Designing a minibinder against a bacterial tetratricopeptide repeat protein

The target is a tetratricopeptide repeat protein from Pseudomonadota, or possibly one domain of it. The site brings together helix surfaces and neighboring loops, offering a mix of aromatic rings, polar groups and exposed backbone.

Target sequence: MRRESIASLLATALFLSACAQMPAEPAPPVGLTDIAERPAEKALLSGIRAYDDGHYPDAEKQLKSALKLNLSSPKDRASANKYLAFIYCTSNRHSECEASFRAAMQADPAFALTKSEAGHPLWGPVYKRVHP

The starting design is a 71-residue minibinder with two helices: MLEGVDLDALDDDELYDLLDKTKKEMVKKAEEYIKKNKLSEKDKDKFMAYVNFGMNKLAKFFEEVIEERNQ

Co-folded model of the target and the binder:
């Protein structure tokens, strides 16, 4: 057994990973500048990314923050409420799920789930109850 | 449920139907697991979050198949 070869490969991989992950130069804090200029929209994007990554408690926090910061776009407000409904319906908060779908429709009269979204077994039935 | 299924042989409506049926089966199996193992409410919520993440990934995969061939 070649323990020295395994240790050498692990040390090399860790070293190469550190080098490959370090940026060529420190990036400016563009996120801080963007947050200062468009904090509601940044919270929305962070919330959607957290949802897509399966980080649902963080997504809920960010989406609520986006709405509190007063998203200017009707479509953005509907999107925030849509993702909150998704979180509520998949965490057994059905009243909040329904209220969030209603809030999405109130924010944007054109709001609708996609065909694939509307078929979801946990939120699809709630959505169909409130969407004409 | 998806074992042995050729997704390229299905039209868009059949793919959406298969996706819907598969998600329903995933929830049914998850509920059976929760009941059999008597999960607490906290553990149930965590487990259903994992199941939902899987359903969302599956839906994205099906949507990509449909979108790609309709290009």
């Amino acid at each position: 057994m070649r323990r020295e070869s395994i240790a050498s490969l692990l040390a090399t991989a860790l070293f190469l990973s550190a080098c490959a992950q370090m940026p060529a130069e420190p990036a400016p804090p563009v996120g801080l500048t963007d947050i200062a200029e468009r904090p509601a929209e940044k919270a929305l994007l962070s919330g959607i990314r957290a949802y897509d990554d399966g980080h649902y408690p963080d997504a809920e926090k960010q989406l609520k923050s986006a709405l509190k910061l007063n998203l200017s776009s009707p479509k953005d407000r509907a999107s925030a409420n849509k993702y909150l409904a998704f979180i509520y319906c998949t965490s057994n908060r059905h009243s909040e799920c329904e209220a969030s779908f209603r809030a999405a429709m109130q924010a944007d009269p054109a709001f609708a789930l996609t065909k694939s979204e509307a078929g979801h077994p946990l939120w699809g039935p709630v959505y169909k109850r409130v969407h004409p | 449920m998806l074992e042995g299924v050729d997704l390229d042989a299905l039209d868009d409506d059949e793919l959406y139907d298969l996706l819907d049926k598969t998600k329903k089966e995933m929830v049914k199996k998850a509920e059976e697991y929760i009941k059999k193992n008597k999960l607490s409410e906290k553990d149930k919520d965590k487990f259903m979050a994992y199941v939902n993440f899987g359903m969302n990934k599956l839906a994205k995969f099906f949507e990509e198949v449909i979108e790609e061939r309709n290009q």

At the outset, the binder's first helix lies along the target's Lys115, Ser116, Pro121 and Leu122, while its second helix meets the region around the target's Tyr51 and Tyr56. All structures and effects on binding here are a prediction model's informed guesses, not measurements. Each variant is built on the best design so far, called the baseline, and compared with it.

1. F53H changes the binder's Phe53, a second-helix residue that rests on the target's Asp53 and Gly54 and makes a backbone hydrogen bond to its Tyr56. Our model suggests that this greatly hinders recognition of the target. Histidine keeps the same contacts, so they do not explain the loss, though this particular interface may depend on the larger, less polar ring.

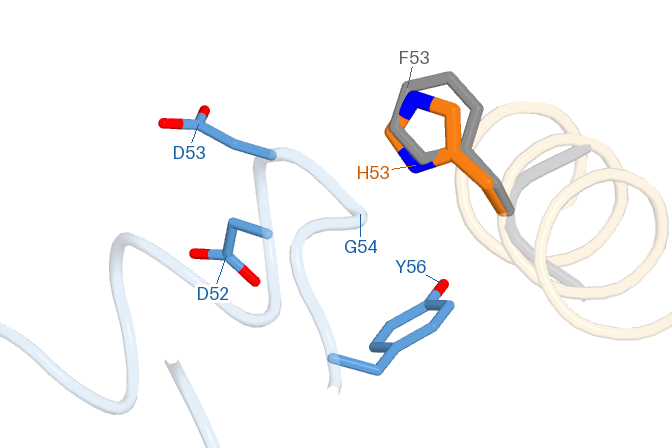
F53H, with the old side chain in gray, the new one in orange, and the target's Asp52, Asp53, Gly54 and Tyr56 in blue. The close-ups each come from a single predicted structure, whose polar contacts are dashed; the text counts only contacts that most of the models share.

2. L19M replaces a first-helix leucine that only grazes the target's Ser116. The predicted result for binding is a gain over the baseline. Met19 settles against Ser116, while the binder's Asp20 picks up the target's Gly119 and its Met55 reaches the target's His120. A flexible side chain may help this edge seat more closely. L19M is carried forward.

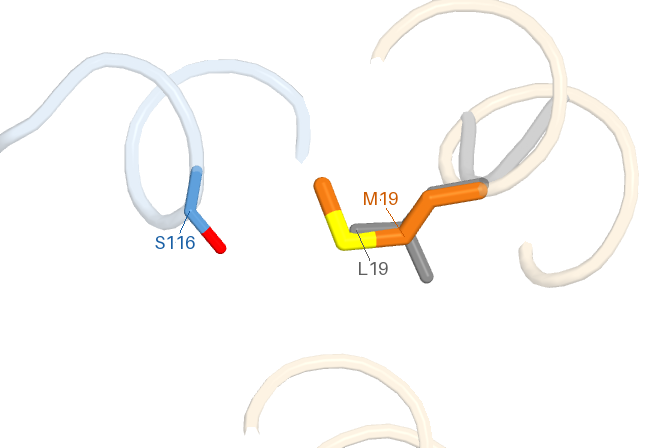
L19M beside the target's Ser116, with the old binder laid onto the new pose.

3. L2T, M26T, K46E and E63N come together. Of the old residues, only Glu63 in the second helix has a steady contact, leaning on the target's Ser116 and hydrogen bonding to it. The model's output is severely impaired binding. No reliable pose emerges, so the contacts offer no explanation, although losing the acid at position 63 is a plausible cause.

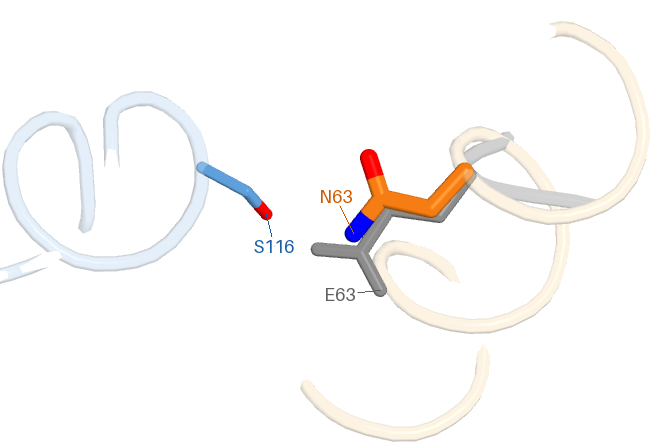
E63N near the target's Ser116, with the variant laid onto the earlier design's pose.

4. This variant combines D11N, M19L, K24A and E63D. The binder's Asp11 is a loop residue without a steady partner, Lys24 brushes the target's Pro121, and Met19 and Glu63 both meet the target's Ser116. Predicted association is favored over the baseline. In a shifted pose, Asp63 keeps the hydrogen bond and the restored Leu19 sits against Ser116, while the binder's Met55 leaves the target's His120. The shorter acid may suit this arrangement, but no change is isolated. All four are carried forward.

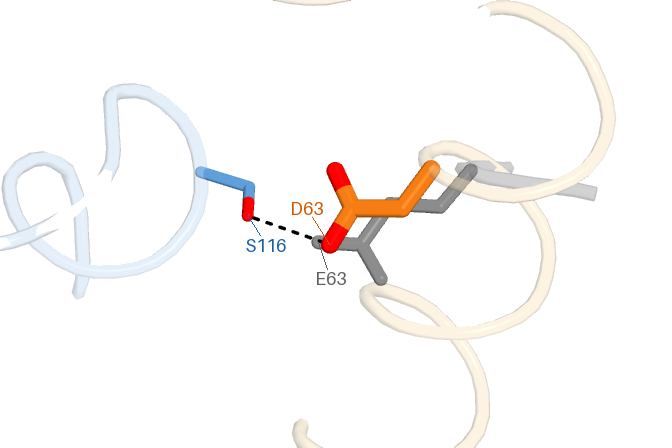
E63D beside the target's Ser116.

5. Y16E and F53R put charges in place of two binder rings: Tyr16, which lies against the target's Lys115 and Ser116, and Phe53, which covers its Asp53 and Gly54. The variant is predicted to bind far less avidly than the baseline. The model cannot place it with confidence. Both new charges look complementary to their neighbors, but they probably cannot make up for the lost aromatic packing.

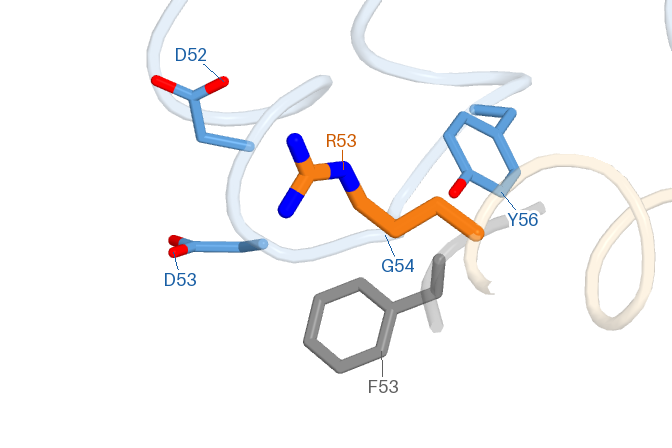
F53R with the target's Asp52, Asp53, Gly54 and Tyr56.

6. F53H returns on the current baseline, where the binder's Phe53 still contacts the target's Asp53, Gly54 and Tyr56. Our model suggests that it again strongly hinders recognition. The local contacts survive while the pose moves, hinting that phenylalanine helps hold this version of the binder in place.

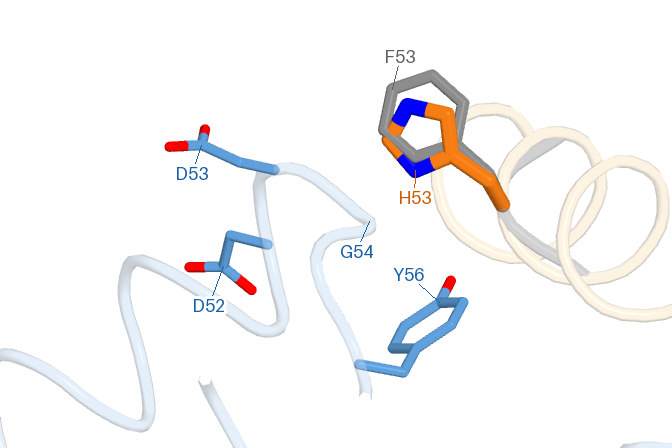
F53H among the target's Asp52, Asp53, Gly54 and Tyr56.

7. K23Y, A49I, N52H and D63S all alter interface residues. The binder's Lys23 hydrogen bonds to the backbone of the target's Ser116 and touches Pro121, Ala49 meets the target's Tyr56, and Asp63 bonds to Ser116. The binder's Asn52 hydrogen bonds to the target's Tyr51, Tyr56 and His120. Computed binding shows a large loss, with no dependable pose. Bulkier residues may crowd the site and disrupt the Asn52 network, but their effects cannot be separated.

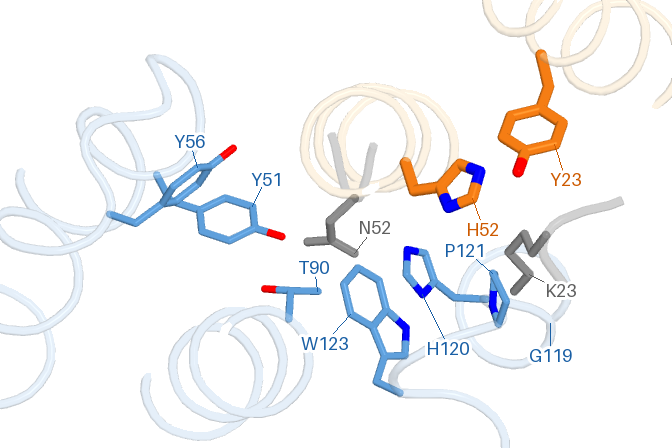
N52H and K23Y with the target's Tyr51, Tyr56, Thr90, Gly119, His120, Pro121 and Trp123.

8. Next come D13Q, D20E, K23V and M55T. The binder's Asp13 forms a salt bridge with the target's Lys115, Asp20 sits on the target's Gly119, and Lys23 and Met55 both touch the target's Pro121. The model reports impaired binding. The salt bridge and position 23's hydrogen bond disappear, and Thr55 only skims the target's His120. As the pose shifts, the binder's Asn52 trades its bonds to the target's Tyr56 and His120 for one to Thr90. These polar losses probably outweigh some new packing.

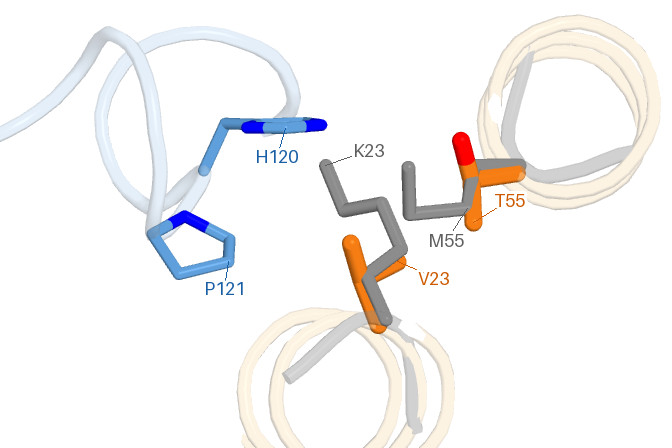
K23V and M55T by the target's His120 and Pro121, with the old binder laid onto the new pose.

9. This variant carries L7F, K23M, K46E and N56P. The binder's Leu7 and Lys46 have no steady partners, while Lys23 and Asn56 hydrogen bond to the target's Ser116 backbone and Tyr51, respectively. Modelled association is heavily disfavored. Both bonds go, as do those from the binder's Asn52 to the target's Tyr56 and His120. Proline lacks a backbone amide hydrogen and may also distort the second helix.

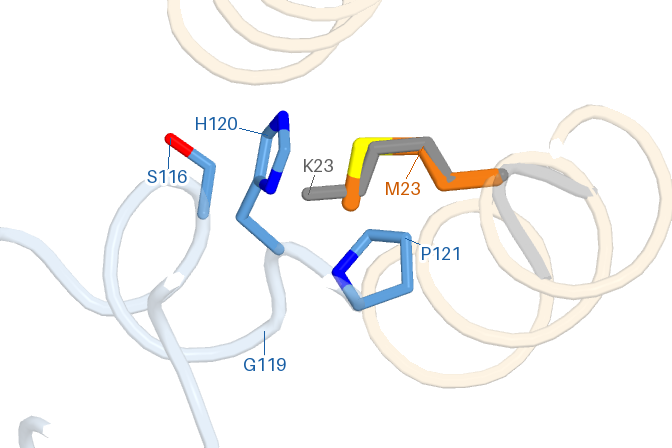
K23M with the target's Ser116, Gly119, His120 and Pro121, the old binder laid onto the new pose.

10. L19F puts a ring where the binder's leucine nestles against the target's Ser116. The variant is expected to bind much less avidly than the baseline. Its pose is uncertain, but since leucine and methionine both fit here, phenylalanine may simply be too bulky and rigid.

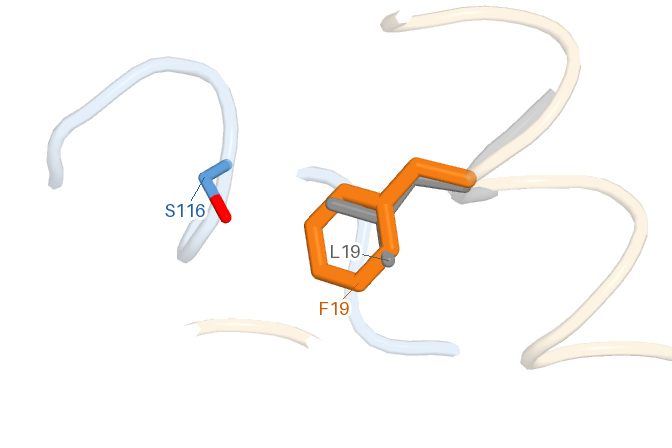
L19F beside the target's Ser116.

11. D20Q, M55P, N56M and D63A replace binder residues that contact the target's Gly119, Pro121, Tyr51 and Ser116, respectively. Our model suggests that the set sharply hinders recognition, and it finds no convincing placement. A proline within the helix and the removal of hydrogen-bonding side chains at positions 56 and 63 are all reasonable suspects.

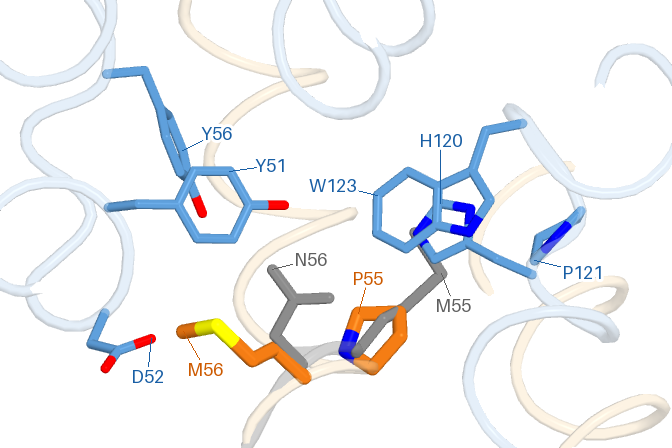
N56M and M55P with the target's Tyr51, Asp52, Tyr56, His120, Pro121 and Trp123, the variant laid onto the earlier design's pose.

12. D20N neutralizes the binder's acid over the target's Gly119, and D63E lengthens the one bonded to the target's Ser116. The computed result is a large loss in binding. Both new residues keep their partners, but the pose shifts and the binder's Leu19 comes off Ser116. The longer glutamate may nudge this edge away, though D20N could also contribute.

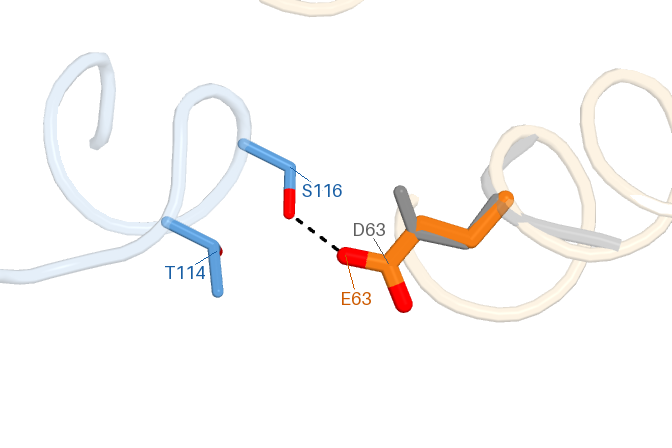
D63E near the target's Thr114 and Ser116, with the old binder laid onto the new pose.

13. K23R and Y50K change one residue in each binder helix. Lys23 engages the target's Ser116 backbone and Pro121, whereas Tyr50 has no lasting contact. The model's output is improved binding. Arg23 keeps lysine's contacts and adds the target's His120, while Lys50 lies against the target's Ala18 and hydrogen bonds to its backbone. The shifted pose brings the binder's Leu2 onto the target's Ala7 and Ala11, although it also puts the binder's Asp6 near the like-charged target Glu4. A broader interface probably explains the gain, and both changes are carried forward.

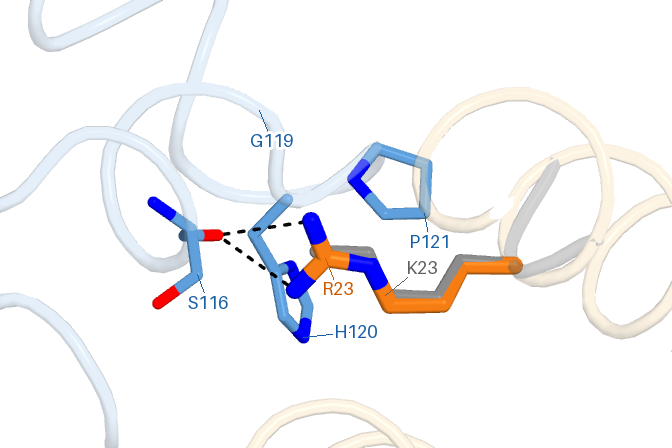
K23R with the target's Ser116, Gly119, His120 and Pro121, the old binder laid onto the new pose.

14. F53H, G54A, V65I and E68K all fall in the second helix. The binder's Phe53 now also touches the target's Met22, and the binder's Gly54 grazes the target's Leu14. Val65 brushes the target's Arg3, with which Glu68 forms a salt bridge. Predicted association is on par with the baseline, which stays. His53 loses Met22, the other new residues make no steady contact, and the binder's Leu2 lets go. The contacts do not explain why histidine is now tolerated, but the newer baseline or the accompanying changes may compensate.

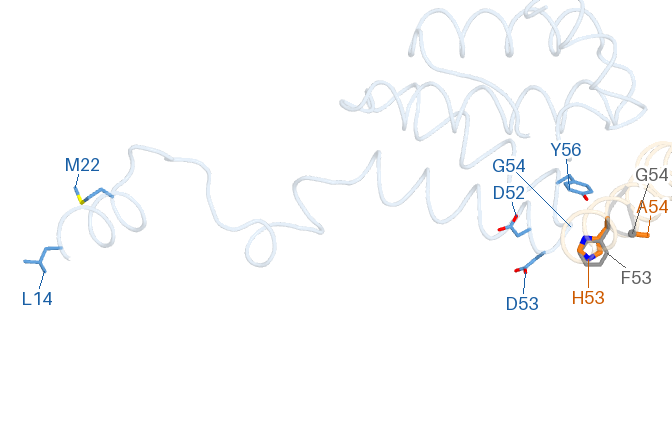
F53H and G54A with the target's Leu14, Met22, Asp52, Asp53, Gly54 and Tyr56.

15. Among N11S, D20N, G54A and N70H, only the binder's Asp20, on the target's Gly119, starts with a firm contact. The variant is predicted to bind about as well as the baseline. Asn20 keeps that contact, suggesting that the charge is dispensable here. The binder's Leu7 and Lys57 part from the target's Ala7 and Leu14 at no apparent net cost.

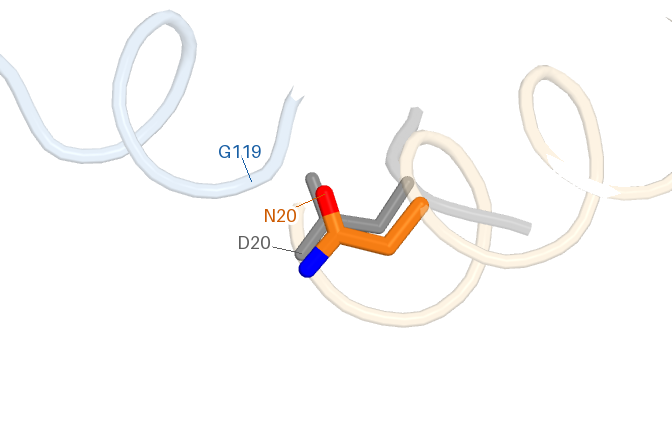
D20N beside the target's Gly119.

16. This variant combines L7F, D45V, F53H and G54A. The binder's Leu7, in the opening loop, rests on the target's Arg3 and Ala7, Asp45 has no steady partner, and Phe53 and Gly54 sit as in variant 14. Our model suggests that recognition is essentially unaffected. Phe7 disengages, Val45 skims the target's Ser91, and His53 again loses the target's Met22. The binder's Asp8 and Lys50 also lose their bonds to the target's Arg3 and Ala18, so neither bond appears essential.

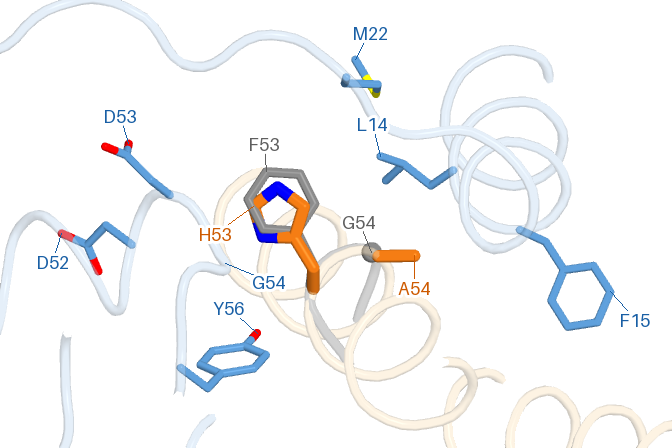
F53H and G54A with the target's Leu14, Phe15, Met22, Asp52, Asp53, Gly54 and Tyr56.

17. G54A alone adds a methyl group where the binder lightly touches the target's Leu14. The computed result is parity with the baseline. Ala54 finds no steady partner, and the shifted pose takes the binder's Leu2 off the target and its Asp6 away from the target's Glu4. Lost packing and relieved repulsion may cancel, or both may matter little.

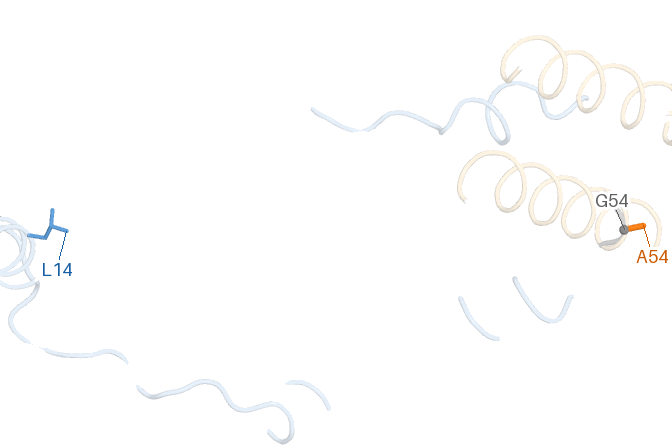
G54A near the target's Leu14.

18. G4K and G54R put long, positive side chains in place of binder glycines that brush the target's Glu4 and Leu14. The model reports essentially unaltered binding. Neither new residue engages the target, and the binder's Leu2 and Asp6 again move away. Both side chains probably find room in the solvent.

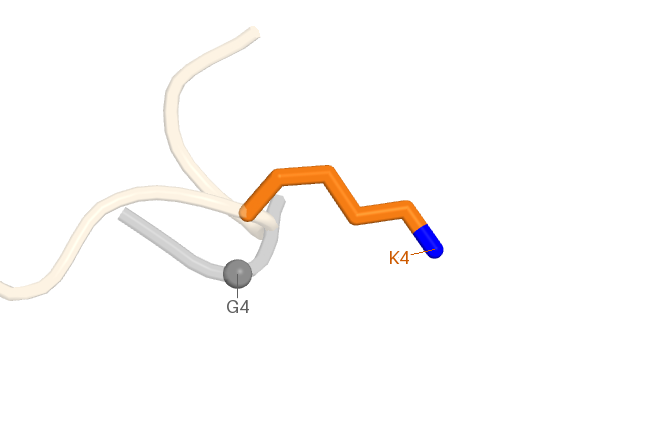
G4K, with no target residue close enough to be drawn.

19. E3D, D8H, F53V and N56H span the opening loop and second helix. The binder's Glu3 grazes the target's Ser8, Asp8 pairs with the target's Arg3, Phe53 covers its usual patch, and Asn56 bonds to the target's Tyr51. Predicted association is disfavored relative to the baseline. The salt bridge and the Asn56 bond vanish, and Val53 makes only glancing contacts in a shifted pose. Since loop contacts were lost harmlessly before, positions 53 and 56 are the likelier causes.

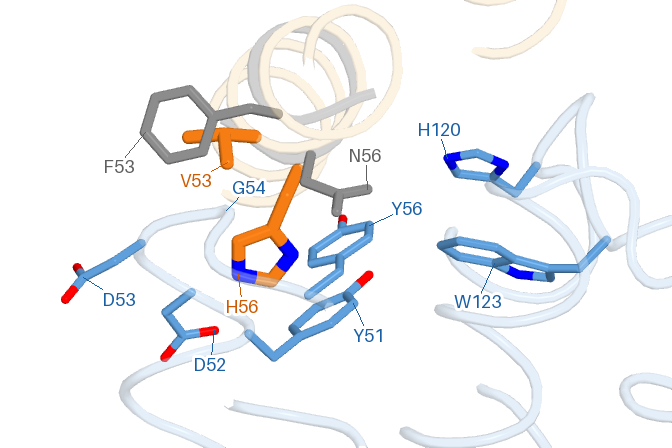
F53V and N56H with the target's Tyr51, Asp52, Asp53, Gly54, Tyr56, His120 and Trp123.

The best design is variant 13, which differs from the start by D11N, K23R, K24A, Y50K and E63D. It is predicted to bind far better than the starting design, and its interface is modelled with confidence.

Final sequence: MLEGVDLDALNDDELYDLLDKTRAEMVKKAEEYIKKNKLSEKDKDKFMAKVNFGMNKLAKFFDEVIEERNQ

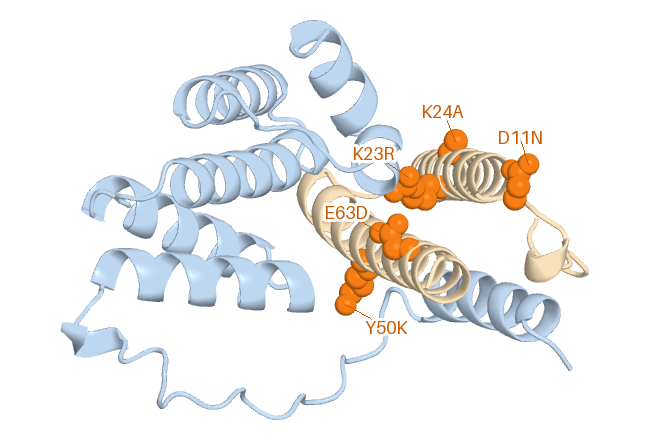
The whole final complex, with the target in pale blue, the binder in pale orange, and side chains that differ from the start as orange spheres.

The predictions favor a binder that fits closely along the target's stretch from Lys115 to Leu122. On the binder, that means an acid at position 13, an aromatic ring at 16, leucine or methionine at 19, and nonpolar packing from Val27 and Met55. Around the target's Ser116, they favor a long hydrogen-bond donor such as arginine at 23 and a short acid at 63, although neither change was tested alone.

Near the target's Tyr51 and Tyr56, the predictions favor keeping the binder's Asn52 and Asn56 for their hydrogen bonds, with a flat ring at 53. Phenylalanine is the safest choice there, since histidine is tolerated only in some backgrounds. The binder's Lys50 and opening loop extend the interface to the target's N-terminal region, but individual contacts there look dispensable, and binder position 54 accepts small or large residues. The changes to avoid, judging mostly from combined variants, are prolines in the second helix, a bulky ring at 19, charges in place of the rings at 16 and 53, and anything that strips away the central hydrogen bonds.